Substitutions in a nanobody modelled against a marsupial S100 protein

The target is protein S100 from Metatheria, possibly a single domain of it: RFVKMTDLENAMEKLINIYHQYSVRVGDFDKLSLSEFSKLVKEQFPTWVKKPTDPASMKLFLDNLDENKDKVLDFGEYMKMLVPLAVASHKHIHEGDHDH

The starting nanobody, numbered sequentially like the target rather than by an antibody scheme, was: DVQLVESGGGLVNPGGSLRLSCAASGRAFLAYAMGWFRQAPGKEREFVVAIDRDGSTYDAVSLEGRFTISRDNAKNTVYLQINSLRPEDTAVYYCASFFLVFGPGLYTAETAAYWGQGTLVTVSS

Folding the sequences together gives this model.
């Protein structure tokens, strides 16, 4: 039996599917390495995140997100990255909405 | 521990100029971009300008070319030159650092990684 997903459920599924496009699957583990995370940000946020392109700078950003310090990100840490970007983008959209 | 230290604030006359400095240390020194926000009394903190390690600059709001940012990588310091000062420029100016360079409109309190304590600029009316 098919159940139509709401737009919000579809959006969440897209966020999950993007994470899986870049994560390494090893048994029960589903994590983003530094290189996979860097690639995700570069390819999926080209207008929101312009730089850096160097691994050392990206590692510093990743280290702020990696609560377990195991040098990989889990899905929860990936979602934590999205929050500040979403809030900033929301504020930016409101600035444009006053345009007439 | 303080990782960003602003200096150079003070009382200035309208039409005058002022140069603010922000020295970075620790993880704030490793951040890819640094910039300035300001907060006038009763207002929200607003983005002014940022500069990255490549020397590219990112302005948030038209400030009529009165605000110029520069950086001295050898001293780990960024500077904000403010010209043609007006009473409405009166604010606490905060230095901030960012691990990423963002697109237009995305330099906010939420995307900043580290903050200084602020330096007060007062333009007499």
């Amino acid at each position: 039996r098919f159940v139509k997903m709401t737009d919000l459920e579809n959006a969440m599924e897209k966020l999950i599917n993007i994470y899986h496009q870049y994560s390494v699957r090893v048994g029960d583990f589903d994590k983003l390495s530094l290189s996979e995370f860097s690639k995700l940000v570069k390819e999926q946020f080209p207008t929101w995140v312009k730089k850096p392109t160097d691994p050392a700078s990206m590692k510093l950003f990743l280290d702020n997100l990696d609560e377990n310090k195991d040098k990989v990100l889990d899905f929860g840490e990936y979602m934590k990255m999205l929050v500040p970007l979403a809030v900033a983008s929301h504020k930016h959209i409101h600035e444009g909405d006053h345009d007439h | 521990d303080v990782q960003l230290v602003e200096s150079g604030g003070g009382l200035v006359n309208p039409g005058g100029s002022l140069r603010l400095s922000c020295a970075a240390s620790g993880r704030a020194f490793l951040a890819y971009a640094m910039g300035w926000f300001r907060q006038a009394p009763g207002k929200e903190r607003e983005f002014v300008v940022a500069i990255d390690r490549d020397g590219s600059t990112y302005d948030a709001v038209s400030l009529e070319g009165r605000f110029t940012i520069s950086r001295d990588n050898a001293k780990n310091t960024v500077y904000l030159q403010i010209n043609s000062l007006r009473p409405e420029d009166t604010a606490v100016y905060y230095c901030a650092s960012f691990f990423l360079v963002f697109g237009p409109g995305l330099y906010t309190a939420e995307t900043a990684a580290y903050w200084g304590q602020g330096t007060l600029v007062t333009v007499s009316s």

All structures and effects described here are predictions from a structural model and have not been verified by experiment.

The first design carried Leu100→Phe in CDR3 of the starting nanobody, which served as the template. The leucine packed against Val49, Pro52, Met58 and Phe61 of the target. Predicted binding was weaker, and the model found no reliable placement for the variant. Phenylalanine is also hydrophobic, but its rigid ring may have been too large for the space between the target's loop and helix.

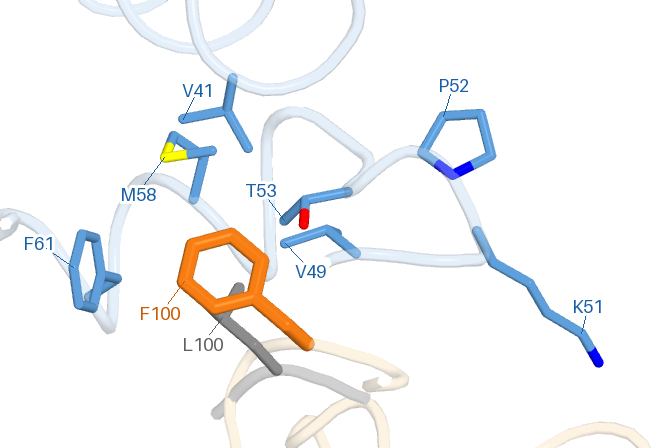
Leu100→Phe among target residues including Val49, Pro52, Met58 and Phe61, with the old side chain gray, the new one orange and the target's residues blue. The close-ups each come from a single predicted structure, whose polar contacts are dashed; the text counts only contacts that most of the models share.

Ser56→Thr altered a CDR2 residue that only grazed the target's Lys51. This design was predicted to bind more weakly and had no dependable binding geometry. Threonine keeps the hydroxyl and adds just a methyl group, and so marginal a contact does not explain the result.

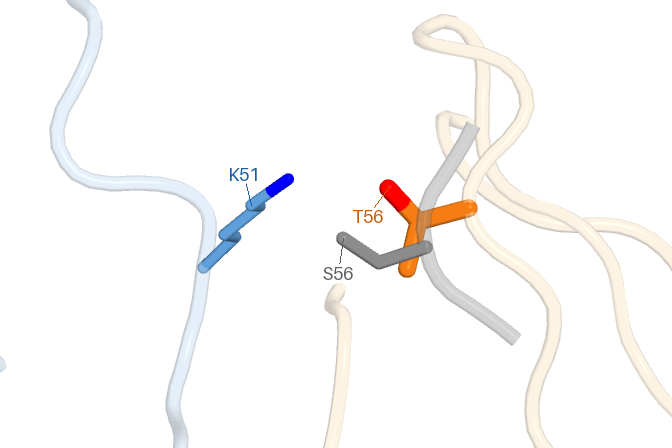
Ser56→Thr beside the target's Lys51.

In Asp54→Arg/Tyr114→Asn, the CDR2 aspartate had formed a salt bridge with the target's Lys51, while the CDR3 tyrosine had brushed the target's Asn64. The pair was predicted to be deleterious, leaving the nanobody's position uncertain. Putting a positive charge beside a lysine would replace attraction with repulsion, a plausible cause, although neither substitution was tested alone.

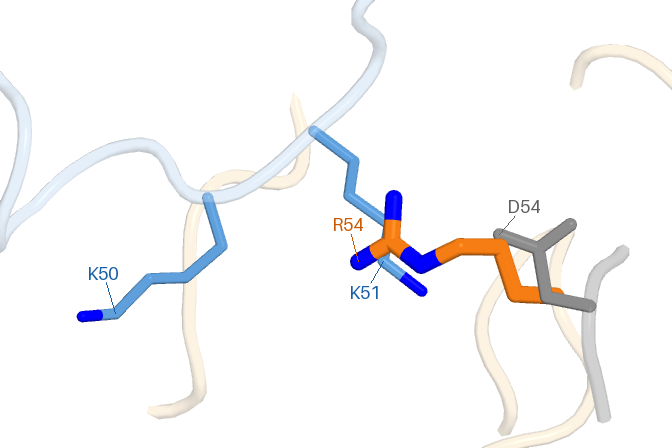
Asp54→Arg with the target's Lys50 and Lys51.

Thr108→Asp changed a CDR3 residue resting on the target's Ala88. The design was predicted to bind more tightly and became the template. The aspartate kept the Ala88 contact, packed against the target's Lys91 and formed a salt bridge with it, while the nanobody's Glu110 lost its own bridge to that lysine. Position 108 may simply have been the better place from which to pair with this charge.

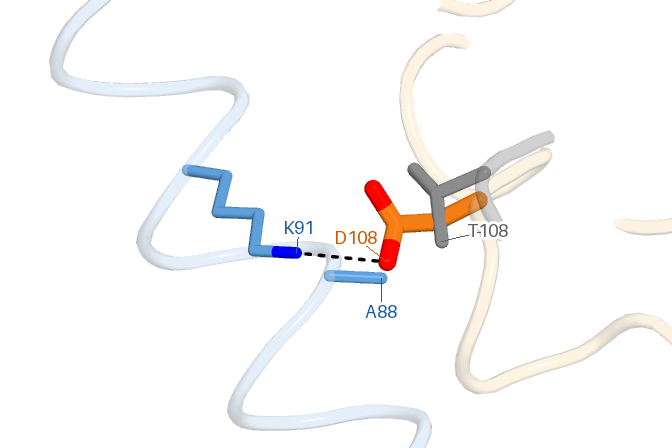
Thr108→Asp with the target's Ala88 and Lys91.

Next came Gly103→Leu, at a CDR3 glycine whose backbone was hydrogen-bonded to the backbone of the target's Trp48. Predicted binding was much weaker, and no convincing complex emerged. Glycine allows close approach between chains and backbone angles that other residues rarely adopt, and leucine could have interfered with either.

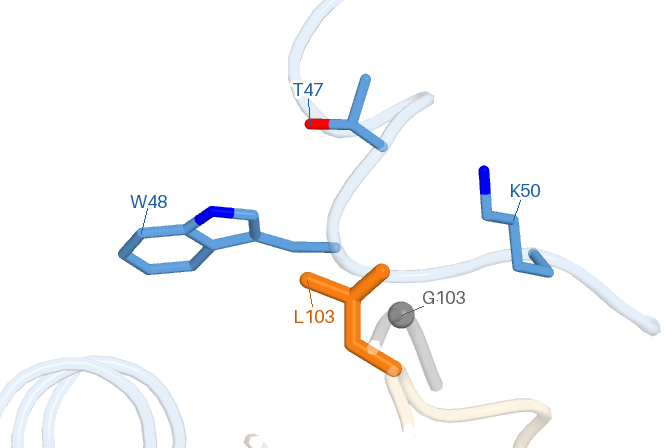
Gly103→Leu near the target's Thr47, Trp48 and Lys50.

Leu100→Phe/Phe102→His replaced two hydrophobic CDR3 residues. In this template Leu100 touched the target's Met58 and Phe61, and Phe102 lay against its Val49 and Leu85. The combination was predicted to be strongly deleterious, with no well-defined binding mode. Phe100 had already been unfavorable on the starting nanobody, and a polar imidazole between two aliphatic side chains may have added a further penalty.

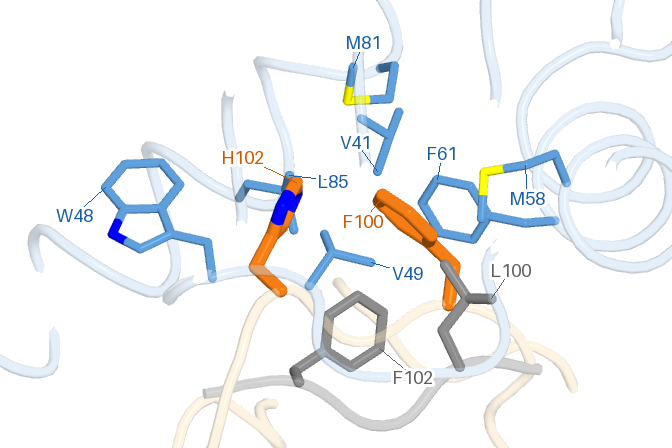
Leu100→Phe/Phe102→His among target residues including Val49, Met58, Phe61 and Leu85.

Phe99→His exchanged the CDR3 ring that packed on Leu60, Phe61 and Asn64 along one target helix. This variant was predicted to bind more weakly. Histidine still reached Leu60 and Phe61 but no longer Asn64. A smaller, more polar ring probably covered this largely hydrophobic surface less well.

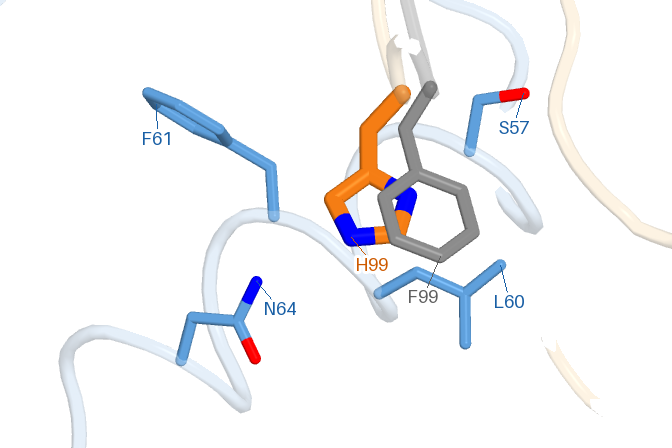
Phe99→His with the target's Ser57, Leu60, Phe61 and Asn64.

With Gly105→Val, a side chain was added at a CDR3 position that had only glancing contact with the target's Ala88 and His92. Predicted binding became far weaker, and the model could not settle on a complex. Valine branches right beside the backbone, which may have strained the loop or crowded the target.

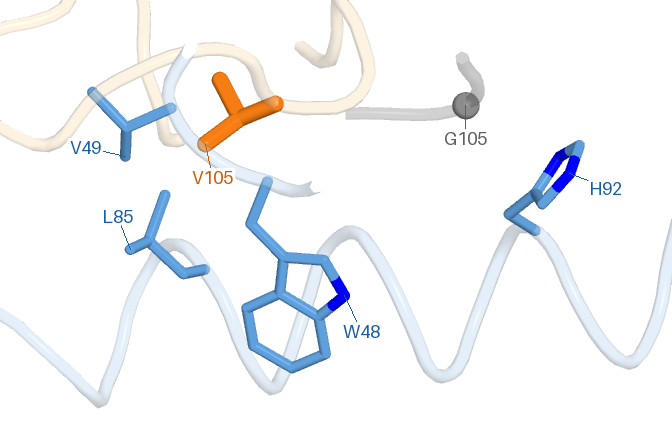
Gly105→Val near the target's Trp48, Val49, Leu85 and His92.

Phe99→Tyr/Leu100→Ile made two conservative substitutions side by side, where the phenylalanine met the target's Leu60, Phe61 and Asn64 and the leucine met its Met58 and Phe61. The design was predicted to bind much more weakly and could not be placed with confidence. The added hydroxyl, the shifted branch point or both may have spoiled a close fit.

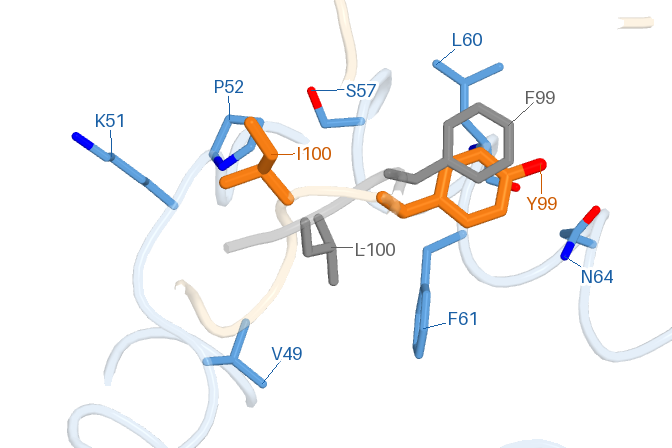
Phe99→Tyr/Leu100→Ile among target residues including Val49, Leu60, Phe61 and Asn64.

Leu30→Val shortened a CDR1 side chain that lay on the target's Leu60. The substitution was predicted to be deleterious. Valine made no consistent contact with the target, the nanobody's Tyr32 moved from the target's Lys51 and Pro52 to Leu60, and Leu100 lost contact with the target's Met58. The shorter side chain apparently fell out of reach, and its neighbors' rearrangement did not compensate.

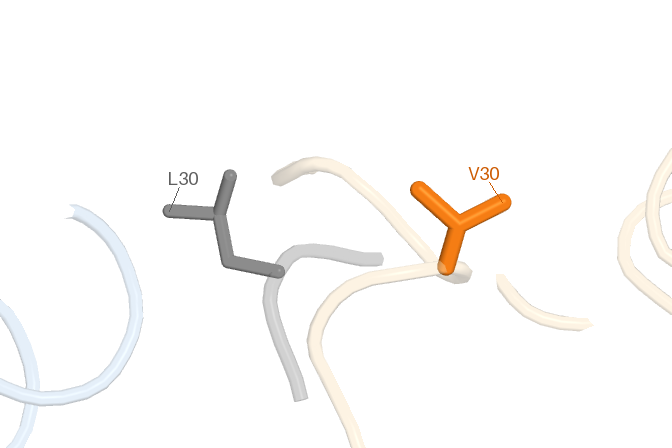
Leu30→Val, with no target residue near enough to be drawn.

Tyr58→Asp/Ala112→Ile involved two peripheral residues, the CDR2 tyrosine just reaching the target's Lys51 and the CDR3 alanine just reaching its Asn64. Predicted binding was much weaker, with no trustworthy docked arrangement. These faint contacts do not account for the loss, which might instead reflect a disturbance of the nanobody's own loops.

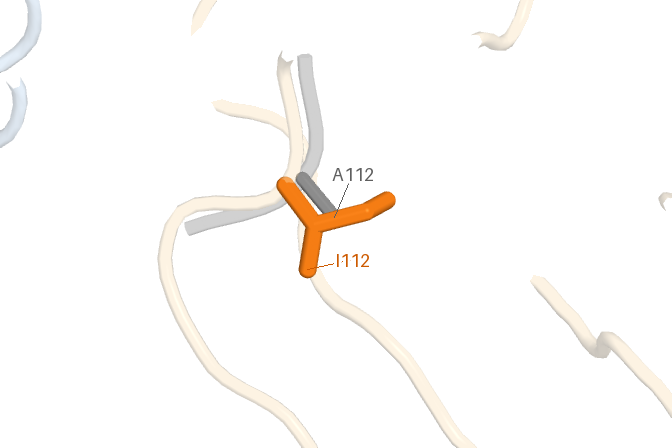
Ala112→Ile, with no target residue within drawing range.

Tyr32→Pro removed a CDR1 ring that packed against the target's Lys51 and Pro52. The resulting design was predicted to bind much more tightly, and it took over as the template. Proline sat against the target's Ser57, and several other nanobody residues adjusted. Leu30 gave up the target's Leu60 and made a backbone hydrogen bond to Ser57, Arg27 took its place on Leu60, and Asp52 gained packing against Lys51. Leu100 lost its contact with Met58, and Val101 its packing on Lys50. Removing the bulky ring and restricting the backbone may have let CDR1 seat more favorably against the helix.

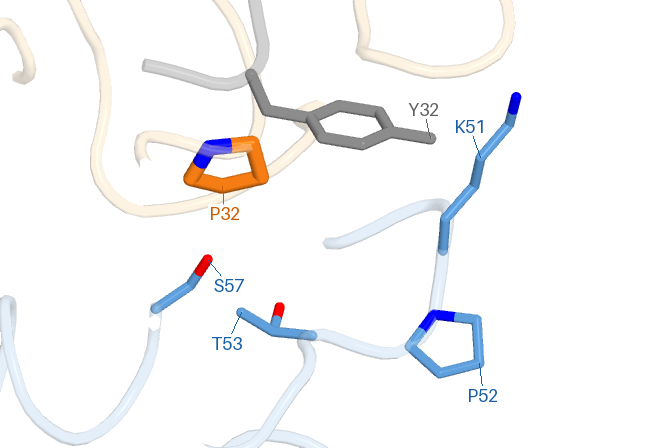
Tyr32→Pro with the target's Lys51, Pro52, Thr53 and Ser57.

Asp52→Glu/Asp108→Ala changed two acidic residues. Asp52 in CDR2 was packed against and salt-bridged to the target's Lys51, and Asp108 contacted the target's Ala88 and bridged to its Lys91. Predicted binding was weaker. The longer glutamate paired with the target's Lys50 instead, and the nanobody's Ser56 lost a hydrogen bond to Lys51, although Val101 regained packing on Lys50. Ala108 scarcely reached Ala88, and Glu110 resumed its bridge to Lys91. The substitute charge pairs seemed less effective than the originals, but the cost could not be assigned to either site.

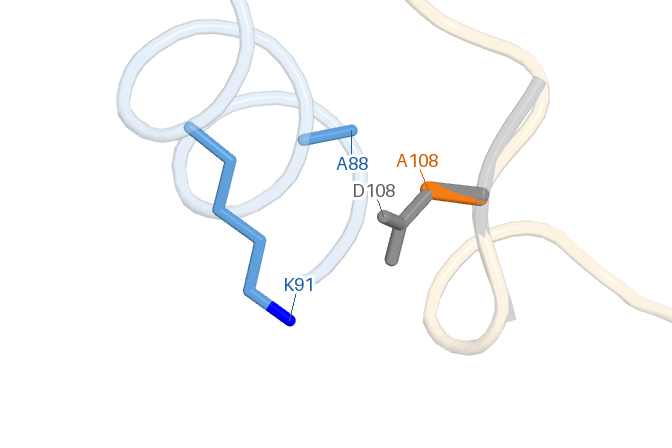
Asp108→Ala with the target's Ala88 and Lys91.

Leu106→Met concerned a CDR3 residue lying on the target's Trp48, Ala88 and Ser89. It was predicted to be about neutral, and the template kept its leucine. Methionine preserved those contacts and added the target's Leu85, while the nanobody's Asp52 lost its packing on Lys51. This patch appeared to accept either hydrophobic side chain, and the extra contact brought no net gain.

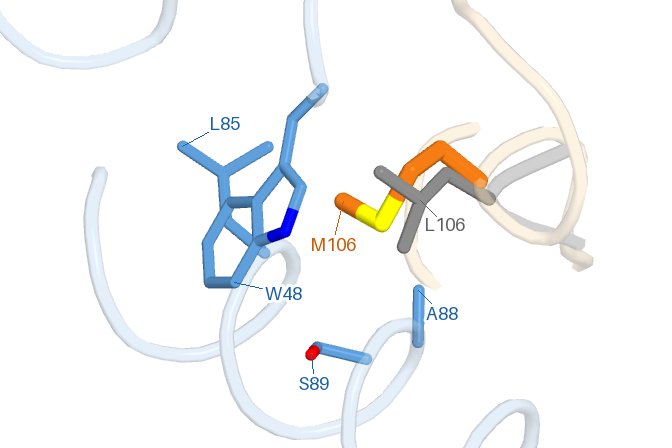
Leu106→Met with the target's Trp48, Leu85, Ala88 and Ser89.

Val101→Asn/Gly103→Pro altered the stretch of CDR3 that ran along the target's loop. Val101 made a backbone hydrogen bond with the target's Lys50 and packed on Lys51, and Gly103 made the backbone bond with Trp48. The design was predicted to bind far more weakly. Asn101 retained both of valine's interactions, whereas Pro103 packed on Trp48 and Lys50 without the hydrogen bond. Elsewhere, Tyr114 gained contact with the target's Leu60 and Asp52 stopped packing on Lys51. Proline, which has no amide hydrogen and little backbone freedom, was the likelier cause, though the asparagine may have contributed.

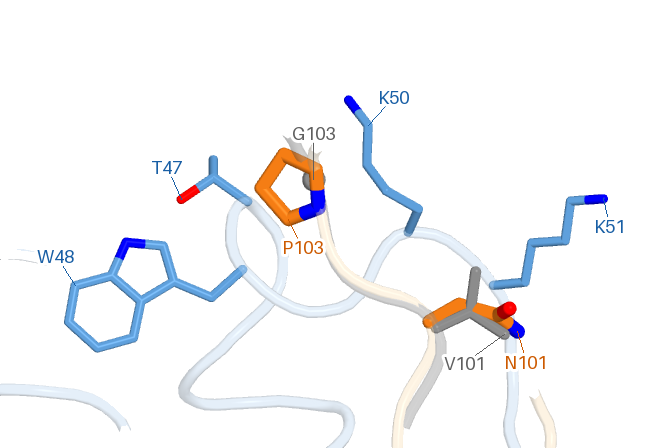
Val101→Asn/Gly103→Pro with the target's Thr47, Trp48, Lys50 and Lys51.

Phe99→His/Gly105→Asp combined substitutions at the ring packed on the target's Leu60, Phe61 and Asn64 and at the glycine skirting its Ala88 and His92. Predicted binding was stronger, and both were carried into a new template. His99 again touched only Leu60 and Phe61, while Asp105 packed against His92 and hydrogen-bonded to it. Unlike valine, aspartate offers the histidine a polar partner and does not branch beside the backbone. Since His99 alone had been unfavorable, Asp105 was a plausible source of the gain, but that earlier test preceded Pro32 and the aspartate was never tried separately.

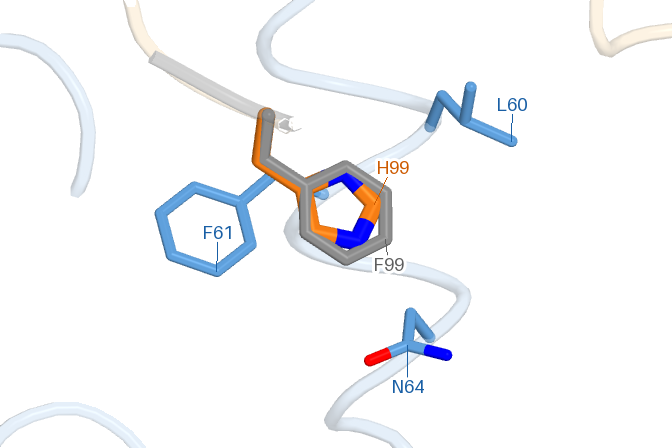
Phe99→His with the target's Leu60, Phe61 and Asn64.

Gly103→Leu was then made on this template, in which the glycine still shared a backbone hydrogen bond with the target's Trp48. It was predicted to be strongly deleterious, once more yielding no reliable complex. The same result on two templates suggested a local need for glycine's small size or flexibility, which would also fit the proline-containing design.

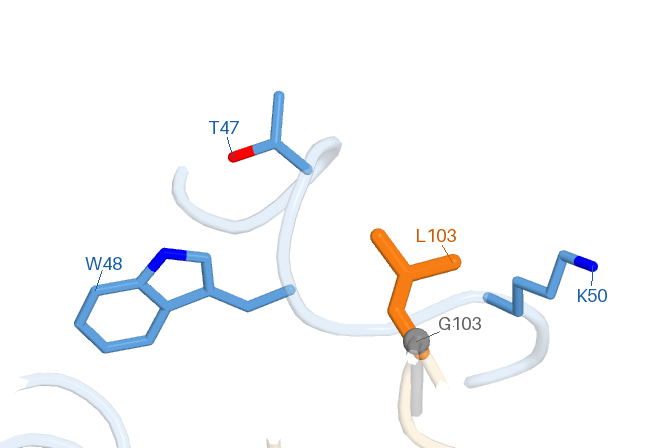
Gly103→Leu alongside the target's Thr47, Trp48 and Lys50.

In Asp105→Met/Thr111→Ser, the aspartate had been packed on and hydrogen-bonded to the target's His92, and the CDR3 threonine had rested on its Pro84 and Leu85. Predicted binding was much weaker. Methionine still packed on His92 and hydrogen-bonded to it through the backbone, while serine had no persistent target contact. Losing the carboxylate at one site and a methyl group against a hydrophobic surface at the other could each have mattered.

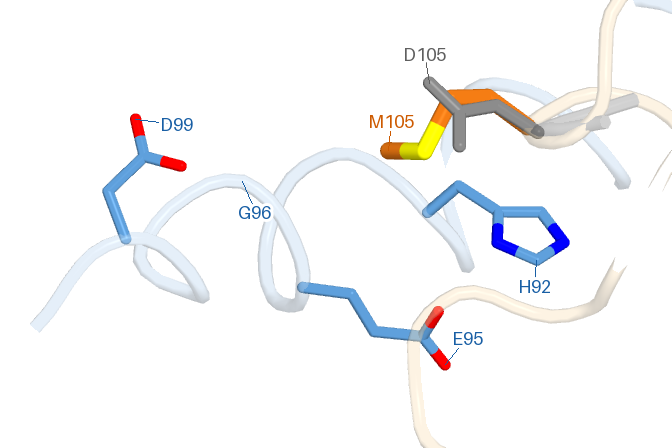
Asp105→Met with the target's His92, Glu95, Gly96 and Asp99.

The best design overall carried Tyr32→Pro/Phe99→His/Gly105→Asp/Thr108→Asp. It was predicted to bind much more tightly than the starting nanobody, although the modelled interface was only moderately confident. Its sequence was: DVQLVESGGGLVNPGGSLRLSCAASGRAFLAPAMGWFRQAPGKEREFVVAIDRDGSTYDAVSLEGRFTISRDNAKNTVYLQINSLRPEDTAVYYCASFHLVFGPDLYDAETAAYWGQGTLVTVSS

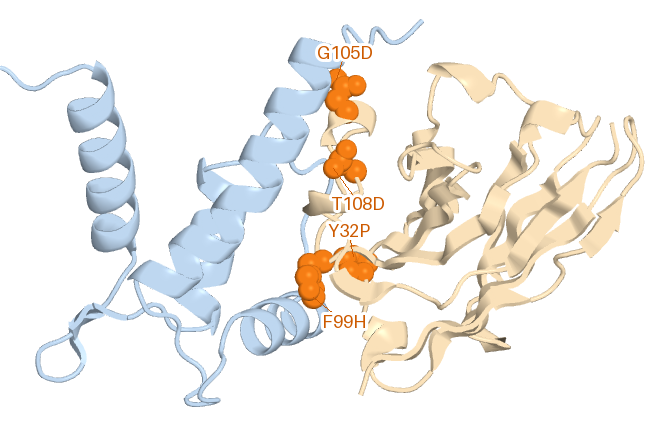
The final complex, with the target pale blue, the nanobody pale orange and the side chains that differ from the start as orange spheres.

Against this target, the predictions favor a CDR3 that combines closely fitted hydrophobic side chains with backbone hydrogen bonds. In the best design, Leu100 met the target's Val41, Val49, Thr53 and Phe61, Phe102 met Leu85, and Thr111 met Pro84 and Leu85, and every design that changed one of these three had weaker predicted binding. Position 106 accepted leucine or methionine against the target's Trp48, Ala88 and Ser89. Position 99 held a ring on the target's Leu60 and Phe61, with histidine favored only alongside Asp105. Val101 and Gly103 paired with the backbone of the target's Lys50 and Trp48, and the glycine appears especially worth keeping.

Around this core, the predictions favor short acidic side chains: Asp52 and Asp54 for the target's Lys51, Asp108 for its Lys91 and probably Asp105 for its His92. In CDR1 they favor proline over tyrosine at 32, against the target's Ser57, and leucine over valine at 30, as tested before the proline was present. They argue against a ring at 100, replacing Gly103, valine at 105 and, less directly, a positive charge facing Lys51. Even Ser56→Thr weakened predicted binding, so small substitutions at the edge of this interface should not be assumed harmless.